# Designing a minibinder for Protein DPCD

The target is Protein DPCD from Parabasalia.

Target sequence: MTIAFPKAVAYNTGGYKTIVYDEKEGKQVVDICELDTGKLLARKERVRHTSGSDGPWEWTYGSPIEQKQEVETISASSKNPVFLRLDTDNEWQWRVRNIPYPANFYNVTVDEPKNQIVIRTTNKKYFKRIDAPEGEKFVPSKLQWAWSYNTLVIQHEKPPRVVAADKELCKWRRGLPLQEDKDPDCRV

Starting binder sequence: QEDPDPVDFWYDLEDLVDLEDLEWFLEALEEAEREYAGTPAEPRIQLLKKIVEKEIAQLRAAQ

Folding the sequences together gives this model.
Amino acid sequence: MTIAFPKAVAYNTGGYKTIVYDEKEGKQVVDICELDTGKLLARKERVRHTSGSDGPWEWTYGSPIEQKQEVETISASSKNPVFLRLDTDNEWQWRVRNIPYPANFYNVTVDEPKNQIVIRTTNKKYFKRIDAPEGEKFVPSKLQWAWSYNTLVIQHEKPPRVVAADKELCKWRRGLPLQEDKDPDCRV
Amino acid sequence: QEDPDPVDFWYDLEDLVDLEDLEWFLEALEEAEREYAGTPAEPRIQLLKKIVEKEIAQLRAAQ
């Protein structure tokens, strides 16, 4: 019922809105979204440790746009499958790209005791567990998947409560005021 | 004829959460060991097997 938004700082970063905020248990979050709509494009997270060293950044939504831009050498090193989450309005959605196996290799199921989606291939060379969002439960009858165009797409229906909460988050991100850019060259 | 690395397992160790998962992966490694016997990939497969077997043993001892 009540949605509490974290205290956050937002920047214009190359035409995207970058939002930095903290969550529980030392977690730092960076959201990258569309300026005009607040639509989430990418998210990375890390855990700050009491030992003084931070954990690594992990991309938990969308594509790591900056990571691709930071790799200046173009090579055939992108042969590995790429797993990412990228929802639609009404469905949680994950994609696995660059898997070289035919459509009949994939087995996608709900492990109900663990509340996870499990992706397996018949040749046993790909295995992935997907956690349900906090406080949510996967339902086998609401899970769908298809292989098309070198991509495995996995979808699970969002409850109406989640759809509504996502819309409120989008409005919140859109409404955050932008801080002054550090680089004055942005005026040129 | 394919990519230079013919033995690709795309598993995150964090996703192997119980004995069933580890045994599934061990089966996959046993199949690969047979497929790549006598090739340069075999030592890498055998190393992964030892790691997985150790994790299985540790998990069983914790039960």

All structures and outcomes here are computed rather than measured, with changes in binding reflecting how a structure prediction model rates each variant's interface.

## The binder's loop and first helix

What happens with W10Y and W24F together? Loop residue W10 lies against target P81, P100, Y101 and Y126, while W24, in the first helix, rests on target R120, K124 and F127.

Result: The pair is predicted to improve binding and becomes the incumbent, the best design so far. Y10 touches target N80, P81 and Y126 and retains the backbone hydrogen bonds to K125 and F127, while F24 keeps the tryptophan's partners. Smaller rings may fit better, but neither edit can be credited alone.

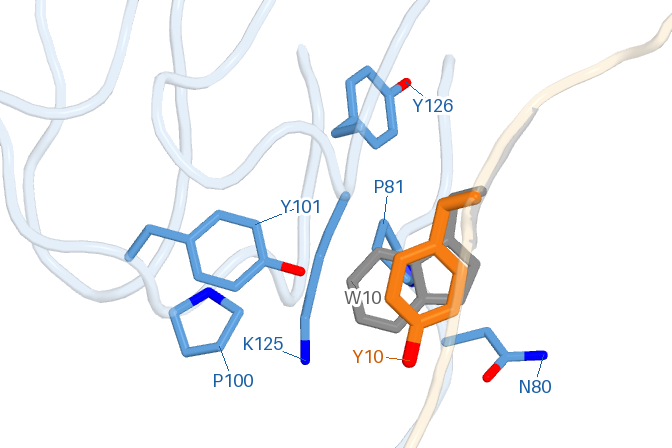
W10Y near target P81 and Y126, with the old side chain gray, the new one orange and target residues blue. Throughout, dashed lines are the polar contacts of just the one model drawn; only those that persist from model to model count as bonds in the text.

What does L16K do in the loop, where the leucine packs against target F127?

Result: It is predicted to be severely damaging. The model cannot place the binder reliably, probably because a hydrophobic contact gives way to a positive charge near target R129.

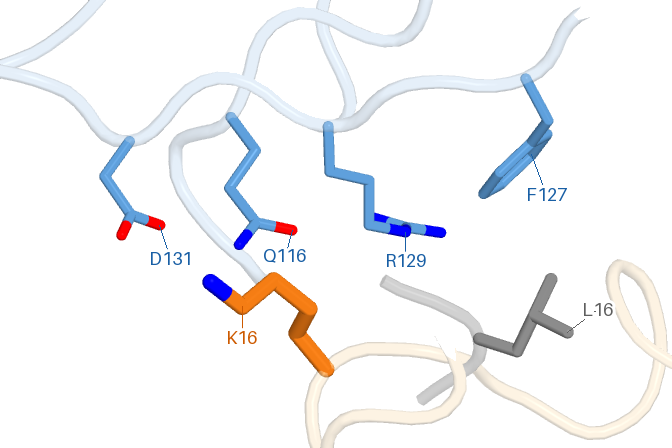
L16K overlaid on the incumbent's pose, near target F127 and R129.

How do D15N and E31L fare? Loop residue D15 forms a salt bridge with target K128, touches F127 and hydrogen-bonds to R129 through its backbone. E31, in the first helix, grazes target K124.

Result: The variant scores far below the incumbent. L31 packs against target K124, but N15 holds no steady contact and binder V17 leaves target K114 and R129. The loosened loop is the likelier cause.

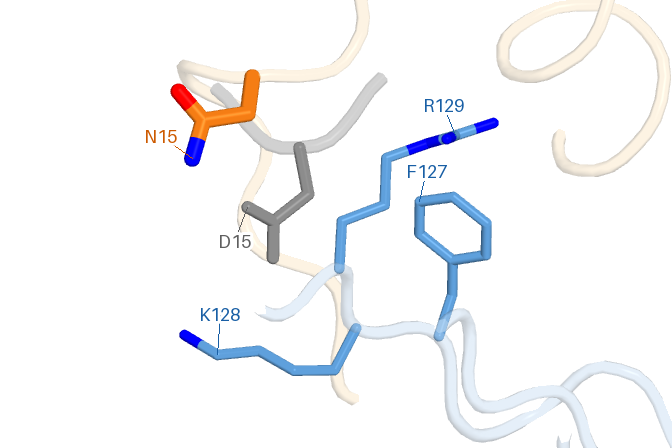
D15N beside target F127, K128 and R129.

What about the loop edits P6D and Y11E? P6 only brushes target K125, whereas Y11 lies along target K124 to F127 and hydrogen-bonds to the K124 backbone.

Result: Binding is predicted to weaken sharply, with no dependable pose. Losing the tyrosine's broad surface is a plausible reason, though P6D may contribute.

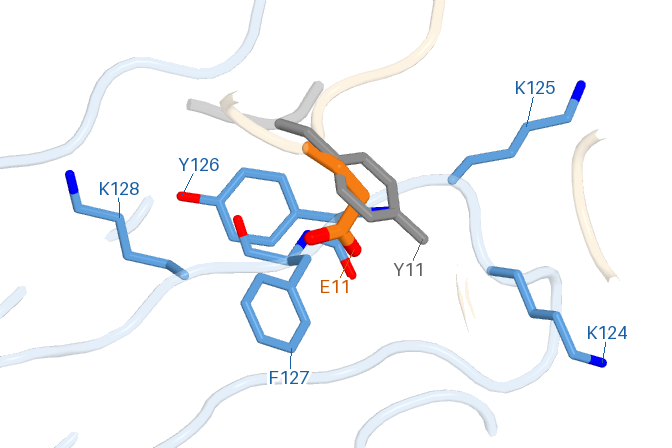
Y11E overlaid on the incumbent's pose, along target K124 to K128.

## The loop's edge and the second helix

What follows from D8P and V52T? Loop residue D8 is just within reach of target K125, and V52, in the second helix, makes no lasting target contact.

Result: By the model, this variant is much less likely to bind. Both positions remain peripheral, and binder E35 even gains a salt bridge to target K125, so the contacts do not explain the loss.

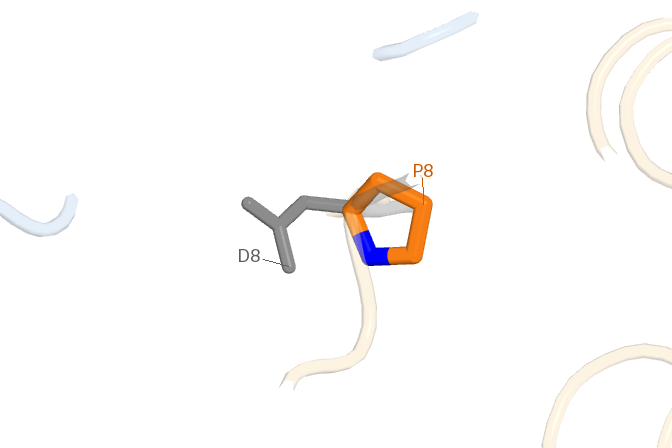
D8P, with no target residue close enough to draw.

How does F9M change the loop, where the phenylalanine leans on target K125?

Result: The edit is predicted to be advantageous and joins the incumbent. M9 scarcely touches target K125, which now forms salt bridges with binder D8 and E35. Removing the ring may free the lysine to reach these acids.

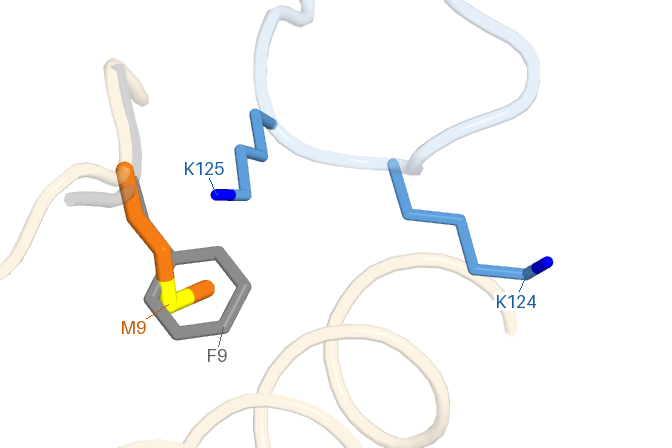
F9M near target K124 and K125.

What is the effect of K50R, at a second-helix position without steady target contact?

Result: It is predicted to be tolerated, scoring about level with the incumbent, which stays. R50 also makes no steady contact and preserves the charge, so little change is unsurprising.

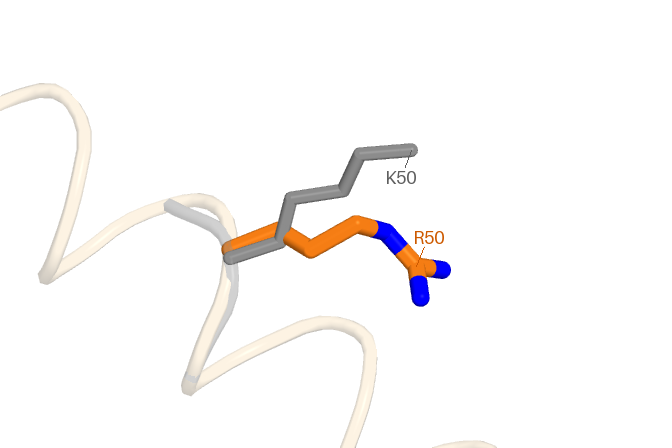
K50R, with no target residue near enough to show.

## Around target K128 and R129

How do D15E and A28E perform? D15 pairs with target K128 and touches F127 and R129, while A28, in the first helix, sits against target K124.

Result: They are predicted to impair binding greatly, and the binder has no settled placement. Both edits lengthen a side chain at the interface, so either could cause crowding.

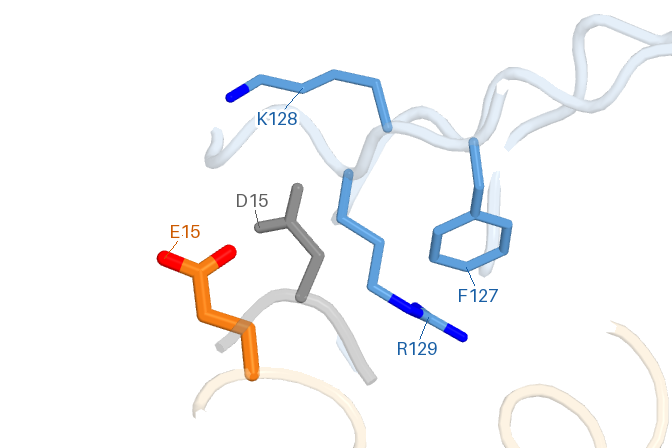
D15E overlaid on the incumbent's pose, beside target F127, K128 and R129.

What if D15W replaces that same aspartate, alongside E20Q, where the glutamate skims target R120?

Result: This variant falls far below the incumbent. W15 touches target R129 and D131 and hydrogen-bonds to the R129 backbone, but the K128 salt bridge disappears, as do binder V17's contacts. Bulk apparently cannot replace the small acid, though E20Q's share is unknown.

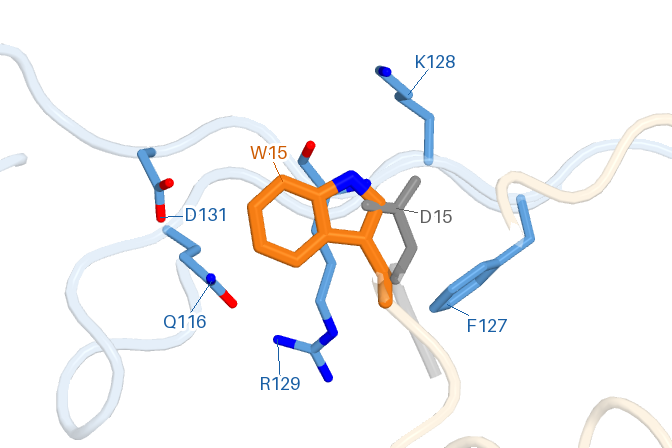
D15W among target F127, K128, R129 and D131.

What does D15N do alone, keeping the shape of the residue that pairs with target K128 but removing its charge?

Result: The predicted damage is large. N15 merely grazes target R129, and binder V17 again loses its packing. The charge seems to anchor this stretch of loop, and this edit could account for the earlier loss with E31L.

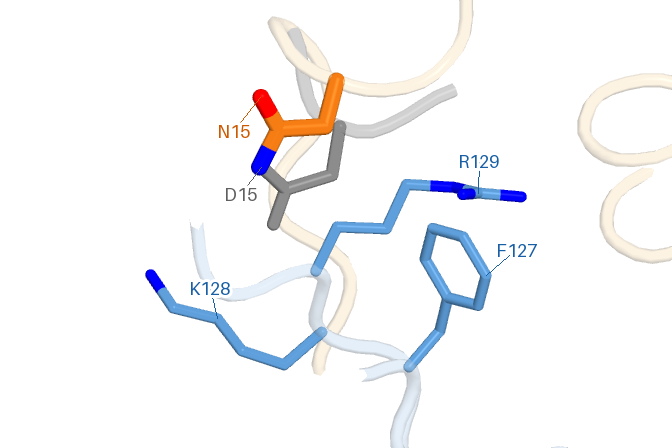
D15N next to target F127, K128 and R129.

What happens with D12W and A28W? Loop residue D12 also forms a salt bridge with target K128, and A28 packs on target K124.

Result: The model rates binding as far less likely and finds no convincing pose. The lost charge pair, a large ring in an alanine's space, or both may be responsible.

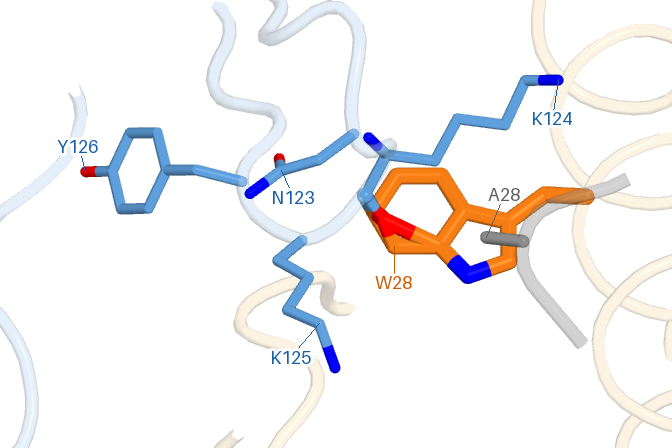
A28W overlaid on the incumbent's pose, near target N123 to Y126.

How does D12Q fare, putting a neutral polar group in place of that partner of target K128?

Result: It is predicted to weaken binding, though less drastically than D15N. Q12 still hydrogen-bonds to target K128, which probably replaces only part of the ionic attraction.

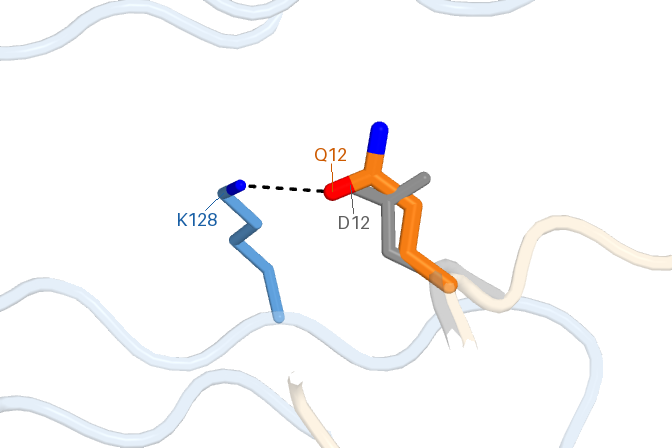
D12Q beside target K128.

## The helix face at target R120, K124 and F127

What does D21E do? This first-helix aspartate forms salt bridges with target R120 and R129 and touches F127.

Result: The edit is predicted to be very damaging, leaving the binder's position uncertain. Since the charge is unchanged, the extra methylene probably misplaces the carboxylate between the arginines.

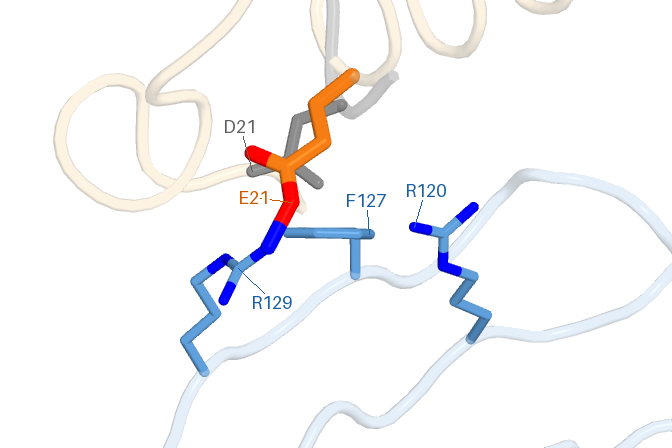
D21E near target R120, F127 and R129.

How do F24L and A28E fare together? F24 rests on target R120, K124 and F127, and A28 shares K124.

Result: The pair scores far below the incumbent, without a reliable pose. Leucine may cover this patch poorly, but A28E prevents a separate verdict.

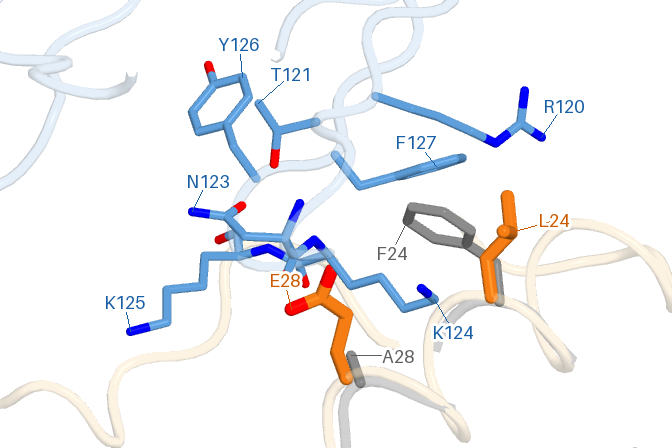
F24L and A28E overlaid on the incumbent's pose, near target R120, K124 and F127.

What about F24Q alone, at that same contact with target R120, K124 and F127?

Result: It is predicted to impair binding severely. Q24 hydrogen-bonds to target R120 but gives up the ring's packing, suggesting that this patch needs a broad nonpolar surface.

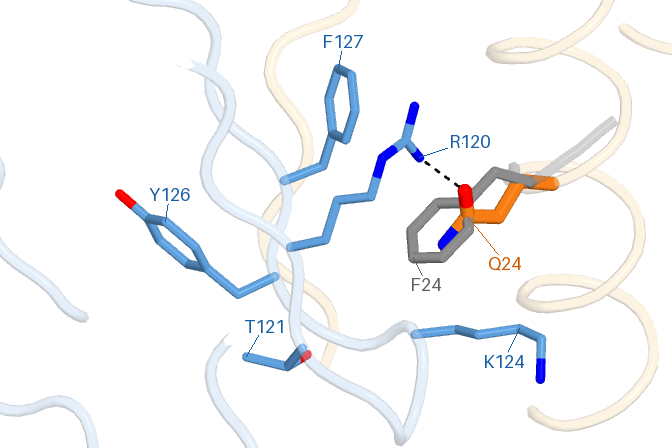
F24Q among target R120, K124 and F127.

What comes of M9K with A28E? M9 lightly touches target K125, and A28 lies against target K124.

Result: Predicted binding drops steeply, and no clear pose emerges. K9 may repel target K125. A28E has now featured in three large losses, which makes it suspect, though it has never appeared alone.

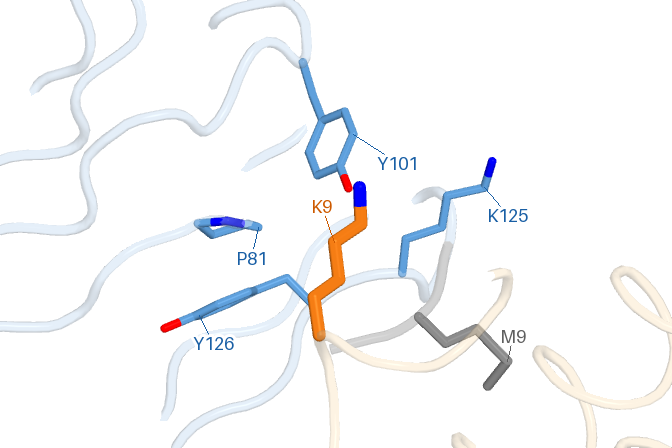
M9K overlaid on the incumbent's pose, near target P81, K125 and Y126.

What do E31N and I51E bring? In the incumbent, E31 forms a salt bridge with target K124, while I51, in the second helix, has no steady target contact.

Result: The pair is predicted to strengthen binding and becomes the incumbent. N31 only brushes target N123 and K124, E51 makes no lasting contact, and binder D15 gains a hydrogen bond to the target's R129 backbone. These contacts do not clearly explain the gain or assign it to either edit.

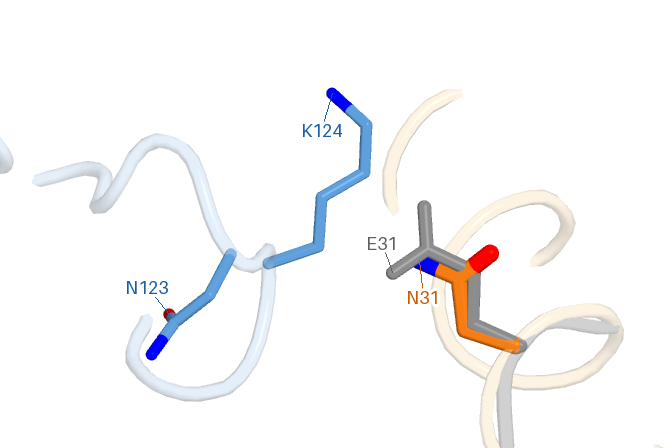
E31N near target N123 and K124.

## The assembled complex

The best design carries F9M, W10Y, W24F, E31N and I51E. It scores far above the starting binder, and its interface is predicted with confidence.

Final binder sequence: QEDPDPVDMYYDLEDLVDLEDLEFFLEALENAEREYAGTPAEPRIQLLKKEVEKEIAQLRAAQ

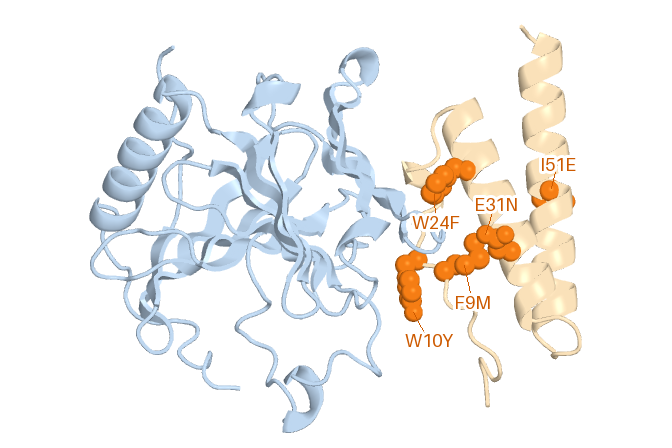
The final complex, with the target pale blue, the binder pale orange and side chains that differ from the start as orange spheres.

## What this target wants

The predictions favor a binder that covers target F127 with nonpolar side chains and meets the surrounding lysines and arginines with well-placed acids.

The binder's packing comes from aromatic residues at 10, 11 and 24 and leucine at 16, with the backbone of Y10 bonding to target K125 and F127. Its charge pairing favors aspartates at 12 and 15 for target K128, and at 21 for R120 and R129. Binder D8, D18, E27 and E35 add further salt bridges, and methionine is preferred to phenylalanine at 9.

The predictions argue against neutralizing D12 or D15, lengthening D21, or putting lysine at 16 or glutamine at 24. Keeping Y11 and a small residue at 28 also looks prudent, although that evidence comes only from paired edits.